The site on the bacterial cell cycle response regulator CtrA poses a mixed chemical problem: a small patch of alanine, leucine, valine and phenylalanine lies among many glutamates. A binder has to cover the greasy part while accommodating the charge around it.

Target sequence: MRVLLVEDQSDLAGRLQRELQDQGLVVDRTERLDEASAALKLVRYALILLDRRLPDGDGISLLREVHALQPQASVLVLSAMGSADARIEGLDAGADDYLPKPFDWDELRARIRAALRRTRLAGRSVQPITCGRITYHPDTREVRVGEDVLHLRRRELLIIESLLLRCRRVVTRELLIEAVYGFGEEPSSNTLEAHVSRLRKRLSLLDAGAVIHPVRGVGYLIDDT

Starting design, an 86-residue minibinder: SLDFVVDRILRRFKASSDPAEKRRLGREFIRILEENDDGDPFIRRMISMARDANRKGDFETMEAVMIFGVFFYRRRRERRRNRRRR

This is the structural model for those sequences.
């Protein structure tokens, strides 16, 4: 799942990015409305964290464009404008949630989870996906092998989700890079391939009944042979 | 460095009112992307969208792709500097 973060304060943006990444999300970070508008034309998002005060205008102005281009995306507005009137204005403009600054970090995490649930339920099946002994629950992002929860590193989770959502079909290397990395995040030294290799070893050790197959020159697929 | 090159093209693009000049700047932008295509899916998406926008004379879309290009290469330059310092 991919998040657009629109925040011009460098320290806050950095911390928000780490919090989102710790939840296993891919984060694209912009500091300006024109950059955010451009990103919306090129990249699909599940969630947009949107500051109102930006160097090139009020972030609320982006909401109309979000609803036109990506109606499935959830929008959480973050703002130092904490009055009841400012909150009402933001929600009336079409934000899905509004959180005044300063905010409680546990509350932010809860609102992010709620926003991502809304996006998942609106845009896809909540049915579990099974491949061999692997069960993936799209709404919780939980992965099991048999009865046991499989604890994955962030990049591994992003990879296996992409493969399981297209079980028995090839996922191109380009689609996996997009699913795992933010824009401008250059994969270093075959980093994607290293994550796939570690994931393949873990599935084999757990007798998952599913194998990730490289397809030379194209990408990867997972199947239950 | 590539963020500065793309930003210069973008500034000239925004300042122009001549469709022929805008198309030439679009081709220049596309050439820079193509010369620096390392297989990154966002570079290839920018090329695809820029080619389509330039063919159609869709200068609004071309400007958006150039804005994204500046930010993409700035982000990439910052990450390369950070890796070298580690």
């Amino acid at each position: 799942m991919r998040v657009l973060l629109v925040e011009d304060q460098s320290d806050l943006a950095g911390r928000l990015q780490r919090e989102l990444q710790d939840q296993g999300l891919v984060v694209d970070r912009t500091e300006r409305l024109d950059e955010a508008s451009a990103a919306l034309k090129l990249v699909r998002y599940a969630l947009i964290l949107l500051d109102r005060r930006l160097p090139d205008g009020d972030g609320i102005s982006l909401l109309r464009e979000v609803h036109a281009l990506q109606p499935q995306a959830s929008v959480l507005v973050l703002s130092a404008m904490g009055s009841a009137d400012a909150r009402i204005e933001g929600l009336d403009a079409g934000a899905d949630d509004y959180l005044p600054k300063p905010f409680d970090w546990d509350e932010l995490r809860a609102r992010i989870r709620a926003a991502l649930r809304r996006t998942r339920l609106a845009g896809r099946s909540v049915q579990p996906i099974t491949c061999g002994r692997i069960t993936y629950h799209p709404d919780t992002r939980e992965v099991r092998v048999g009865e046991d929860v499989l604890h994955l590193r962030r990049r591994e989770l992003l990879i296996i989700e992409s493969l399981l959502l297209r079980c028995r079909r090839v996922v191109t290397r380009e689609l996996l890079i997009e699913a795992v990395y933010g824009f401008g995040e250059e994969p270093s030294s075959n980093t994607l391939e290293a994550h796939v290799s570690r994931l393949r070893k873990r599935l084999s050790l757990l007798d998952a009944g599913a194998v990730i197959h490289p397809v030379r020159g194209v990408g990867y697929l997972i199947d239950d042979t | 460095s590539l963020d500065f090159v793309v930003d210069r093209i973008l500034r000239r693009f925004k300042a122009s009112s001549d469709p022929a000049e805008k198309r030439r700047l679009g081709r220049e932008f596309i050439r820079i992307l193509e010369e620096n295509d390392d297989g990154d899916p966002f570079i290839r998406r920018m090329i695809s969208m820029a080619r389509d926008a330039n063919r159609k004379g869709d200068f609004e879309t071309m400007e958006a792709v150039m804005i994204f290009g500046v930010f993409f290469y700035r982000r990439r330059r910052e990450r390369r500097r950070n890796r070298r310092r580690r």

All structures and binding outcomes here are computer predictions from a modelled interface, and none is a measurement. Each change is made to the binder and judged against the working design, meaning the best one so far.

## Variant 1: Phe42→Leu

Phe42→Leu leaves predicted binding essentially unchanged and is not kept. In binder helix 3, the phenylalanine rests against the target's Arg2, Val43, Glu178 and Phe183. Leucine retains only Phe183, which suggests that the ring's wider reach is dispensable.

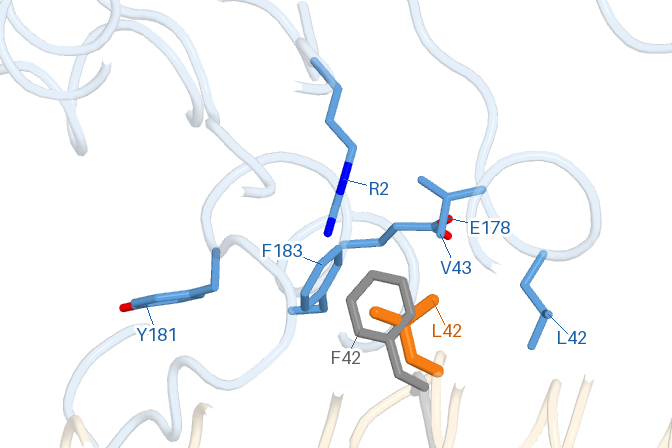
Phe42→Leu, with the old side chain gray, the new one orange, and target residues including Arg2, Val43, Glu178 and Phe183 blue. Throughout, dashed lines are the polar contacts of just the one model drawn; only those that persist from model to model count as bonds in the text.

## Variant 2: Arg79→Trp

With Arg79→Trp, the binder is predicted to bind more tightly, and this becomes the working design. The helix 4 arginine forms a salt bridge with target Glu185. Tryptophan gives that up but lies against both Glu185 and Glu186. A broad ring covering this loop may be worth more than an ion pair competing with water.

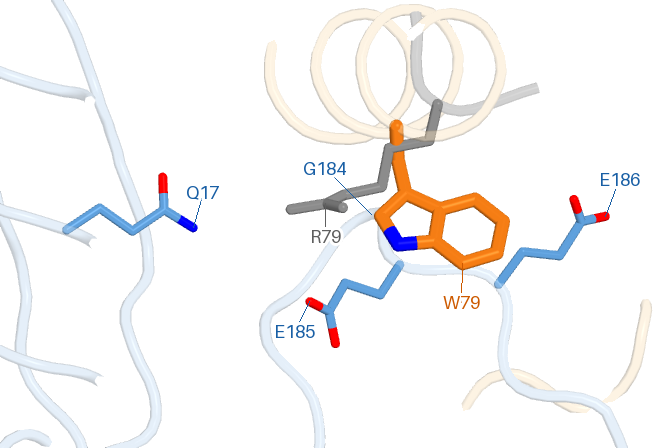
Arg79→Trp beside target Gly184, Glu185 and Glu186.

## Variant 3: Phe72→Glu

Phe72→Glu is expected to hurt badly. The original ring, on helix 4, sits against target Phe183 and Gly184, whereas the variant cannot be placed reliably on the target. The likely cost is trading nonpolar packing for a carboxylate beside an already acidic loop.

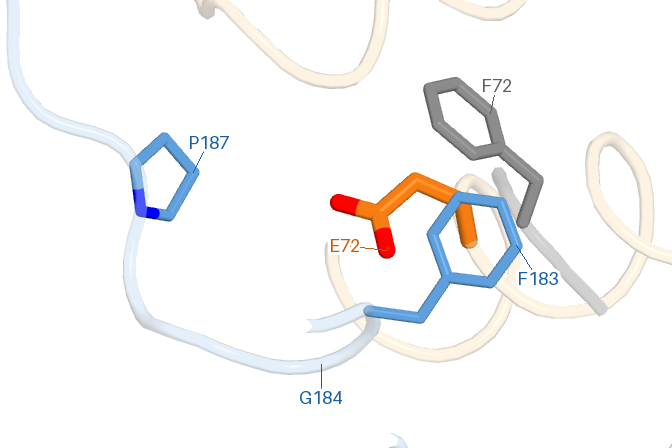
Phe72→Glu with target Phe183, Gly184 and Pro187.

## Variant 4: Arg75→Asp

Arg75→Asp gives a far poorer predicted binder. The helix 4 arginine leans on target Phe183 and Arg29, despite sharing the latter's charge. Aspartate might seem a natural partner for Arg29, but no trustworthy bound arrangement emerges. Repulsion from nearby target glutamates plausibly outweighs that attraction.

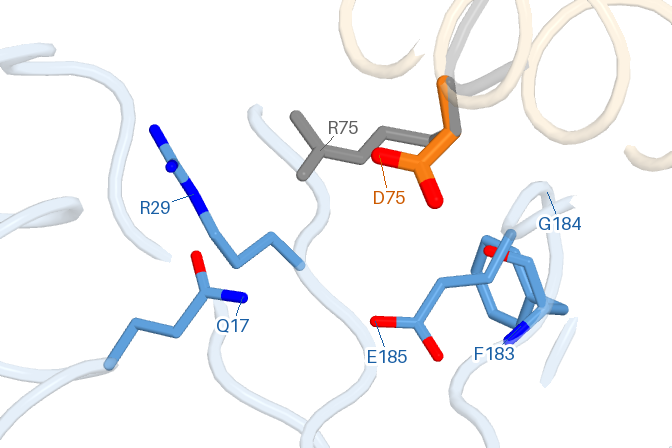
Arg75→Asp laid onto the earlier design's pose, near target Arg29, Phe183 and Glu185.

## Variant 5: Phe42→Ile

Predicted binding is reduced by Phe42→Ile. Isoleucine loses target Arg2 and only grazes Val43, Glu178 and Phe183, while binder Phe68 loses target Val43. Since leucine is tolerated here, shape may be the issue: a side chain branched near the backbone seems less able to reach Phe183.

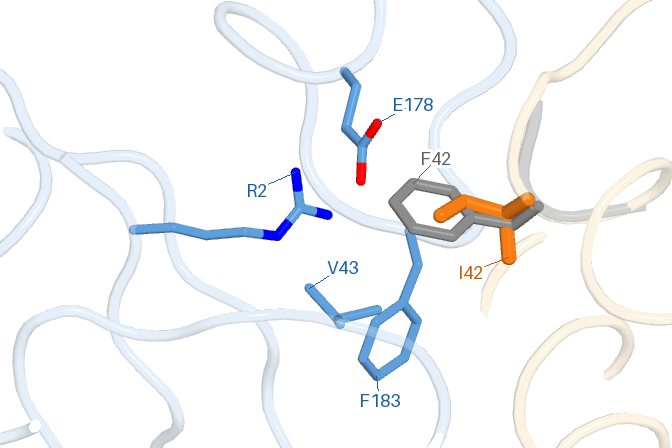
Phe42→Ile among target Arg2, Val43, Glu178 and Phe183.

## Variant 6: Asp38→Ala

Asp38→Ala makes no appreciable difference to predicted binding, so aspartate stays. This binder loop residue sits near the similarly charged target Glu186, and alanine has no lasting target contact. The apparent repulsion probably costs little.

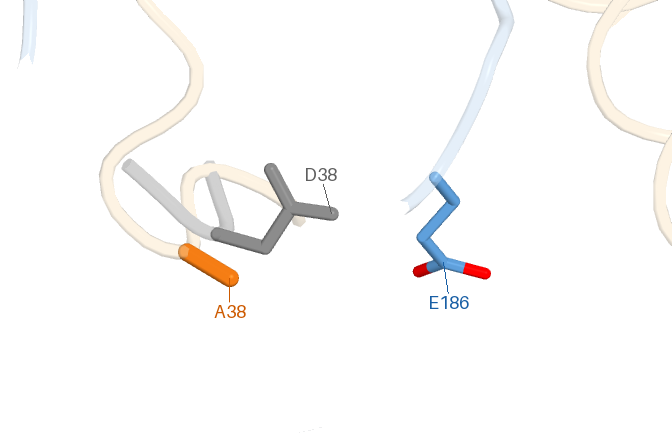
Asp38→Ala with target Glu186.

## Variant 7: Arg76→Leu

The Arg76→Leu variant is predicted to bind much more weakly. From helix 4, arginine lies along target Gly184 and Glu186, while leucine keeps only Glu186. That modest difference hardly explains so large a drop, but losing positive charge beside an acidic loop may contribute.

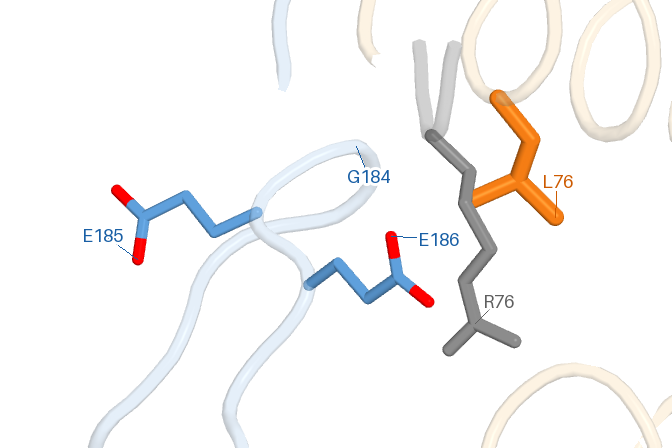
Arg76→Leu alongside target Gly184, Glu185 and Glu186.

## Variant 8: Asp38→Phe

Asp38→Phe is expected to make a weaker binder. Like alanine, phenylalanine removes the charge near target Glu186 and finds no stable partner. The contacts do not explain why it fares worse, though the binder loop may accommodate bulk poorly.

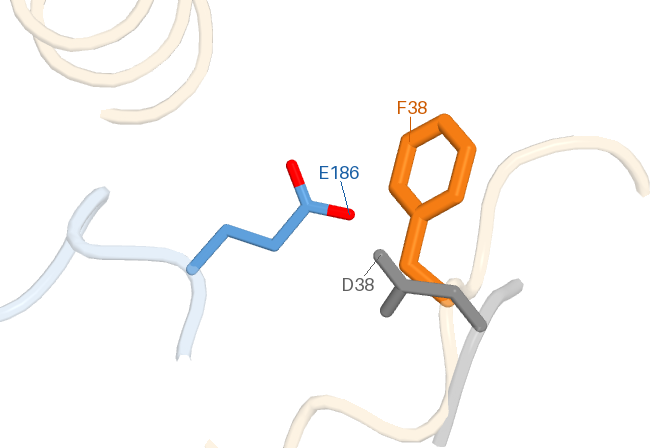
Asp38→Phe with target Glu186.

## Variant 9: Met46→Leu

Met46→Leu reduces predicted binding. The helix 3 methionine only brushes target Leu42, and leucine makes no persistent contact. Nearby, binder Phe42 loses target Arg2 and Val43, and binder Arg44 loses its salt bridge to target Glu174. Methionine may therefore help position its neighbours.

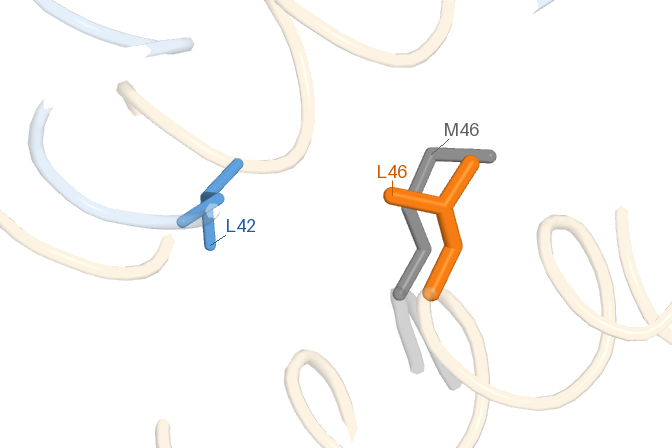
Met46→Leu with target Leu42.

## Variant 10: Asp40→Asn

Predicted binding is improved by Asp40→Asn, which joins Trp79 in the working design. This loop position makes glancing contact with target Glu185 and, as asparagine, with Ile177 too. Elsewhere, binder Pro41 gains packing against target Glu178, binder Arg75 pairs with target Glu31, and Trp79 hydrogen-bonds to the backbone of target Glu186. Removing a negative charge while keeping the size may let the binder settle against the acidic surface.

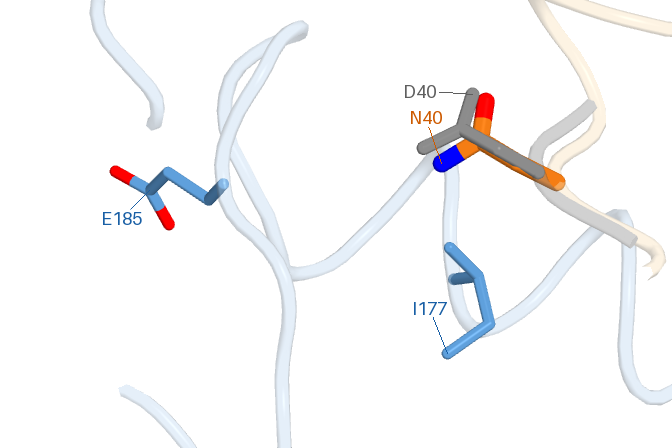
Asp40→Asn near target Ile177 and Glu185.

## Variant 11: Arg76→Pro

Arg76→Pro yields a much poorer predicted binder. Arginine's packing against target Gly184 and Glu186 dwindles to a faint touch on Gly184. Binder Phe72 also loses Gly184, and binder Arg75 loses its bridge to target Glu31. Proline removes the charge, as leucine does, and probably distorts helix 4 as well.

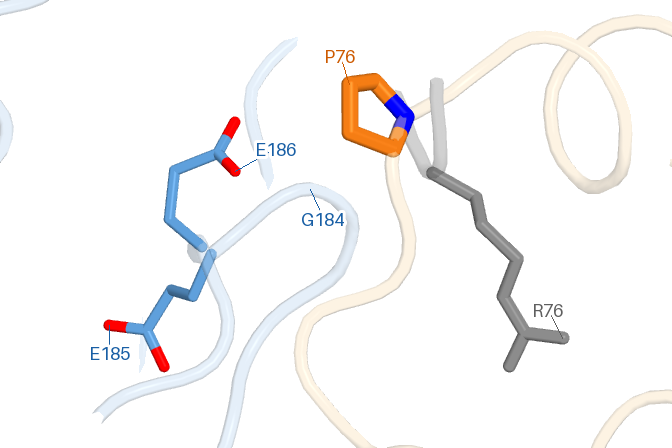
Arg76→Pro beside target Gly184, Glu185 and Glu186.

## Variant 12: Trp79→Tyr

Trp79→Tyr is predicted to bind about as well as the working design, which keeps tryptophan. Tyrosine still covers target Glu185 and Glu186 but lacks the backbone hydrogen bond. Aromatic packing thus seems to matter more than that bond.

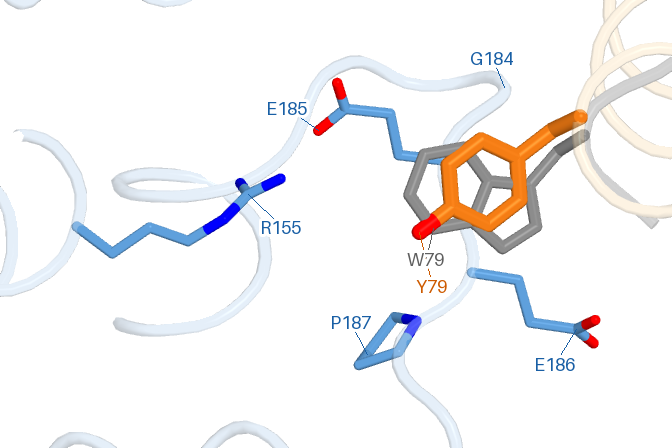
Trp79→Tyr with target Arg155 and the loop from Gly184 to Pro187.

## Variant 13: Arg45→His

Arg45→His is expected to hurt binding. The helix 3 arginine lies against target Leu42, hydrogen-bonds to its backbone and forms a salt bridge with target Glu178. Histidine scarcely reaches either residue, and its shorter, mostly neutral side chain presumably cannot do the same jobs.

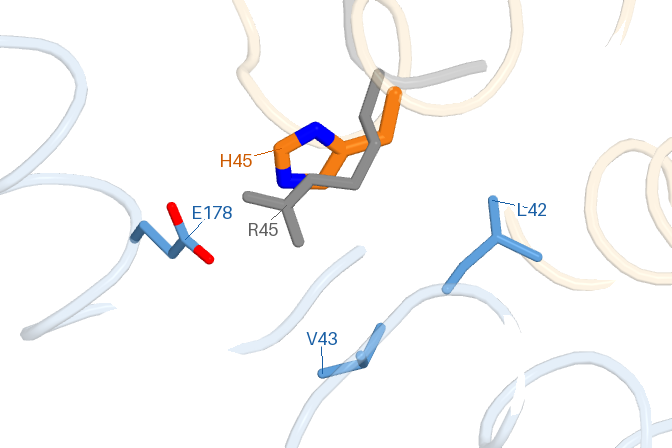
Arg45→His near target Leu42, Val43 and Glu178.

## Variant 14: Arg80→Lys

With Arg80→Lys, predicted binding holds level, and the change is not adopted. Either side chain reaches from helix 4 to form a salt bridge with target Glu186, so either positive group appears adequate.

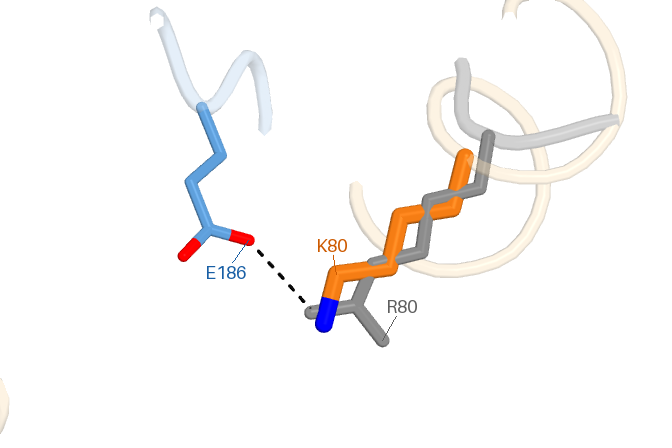
Arg80→Lys with target Glu186.

## Variant 15: Arg75→Gln

Arg75→Gln has little effect on predicted binding, and arginine stays. Glutamine gives up a hydrogen bond to the backbone of target Arg29 and a salt bridge with target Glu31. It also removes the like-charge pairing with Arg29 and rests on target Phe183, so gains and losses may cancel. This suggests that aspartate's problem is more its negative charge than the missing arginine.

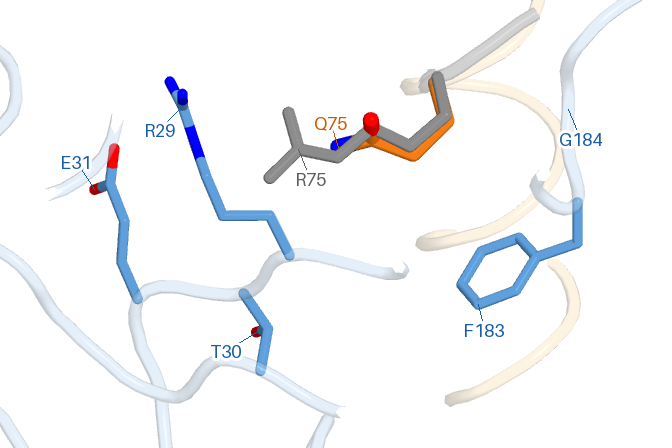
Arg75→Gln among target Arg29, Glu31 and Phe183.

## Variant 16: Phe71→Leu

Phe71→Leu gives a better predicted binder and is kept. On helix 4, leucine retains the ring's contacts with target Glu35 and Phe183 but drops Arg29 and Thr30. Meanwhile, binder Ala64 meets target Ala38, binder Arg74 gains a salt bridge to target Glu31, and binder Arg75 settles against Arg29. The smaller side chain may let the helix seat better.

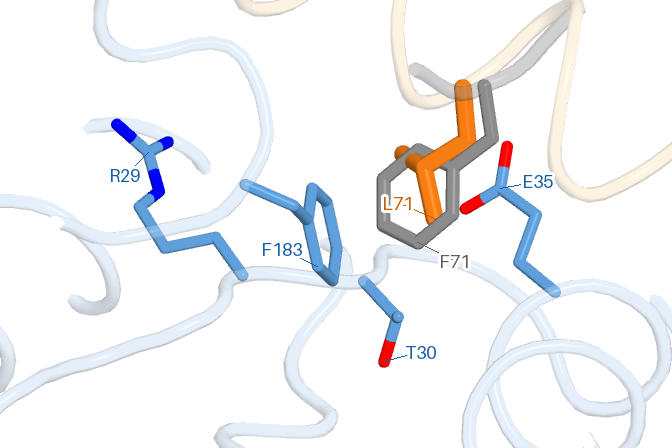
Phe71→Leu with target Arg29, Thr30, Glu35 and Phe183.

## What this target wants

The best design combines Asp40→Asn + Phe71→Leu + Arg79→Trp and is predicted to bind far more tightly than the start.

Final sequence: SLDFVVDRILRRFKASSDPAEKRRLGREFIRILEENDDGNPFIRRMISMARDANRKGDFETMEAVMIFGVLFYRRRREWRRNRRRR

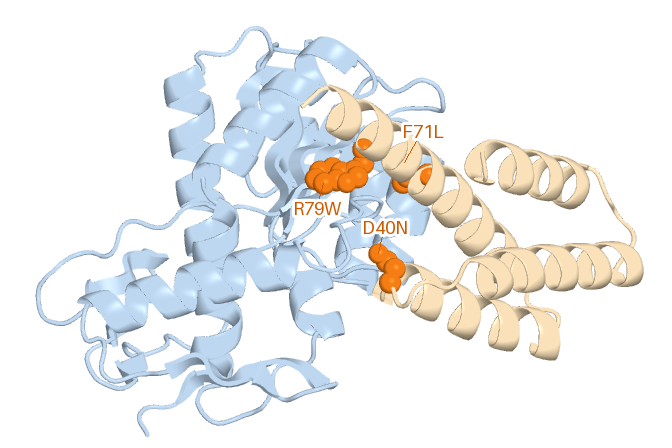
The final complex, with the target pale blue, the binder pale orange and the side chains that differ from the start as orange spheres.

The predictions favor a hydrophobic centre, with binder Phe42, Phe68, Leu71 and Phe72 gathered around target Phe183. Binder Met49, Ala64 and Ile67 extend the packing along the target helix bearing Ala38 and Leu42, although they, like Phe68, are untested. Fit seems to count for more than size: leucine is preferred to phenylalanine at binder position 71, and either serves at 42.

Around that centre, the predictions favor positive or neutral binder residues facing the glutamates. That means arginine at 45 and 76, arginine or lysine at 80, arginine or glutamine at 75, asparagine at 40, and tryptophan or tyrosine at 79.

The changes to avoid most, on these predictions, are glutamate at binder position 72, aspartate at 75, and leucine or proline at 76. Isoleucine at 42, histidine at 45, leucine at 46 and phenylalanine at 38 are also expected to weaken binding, the last two even though those positions have little direct contact with the target.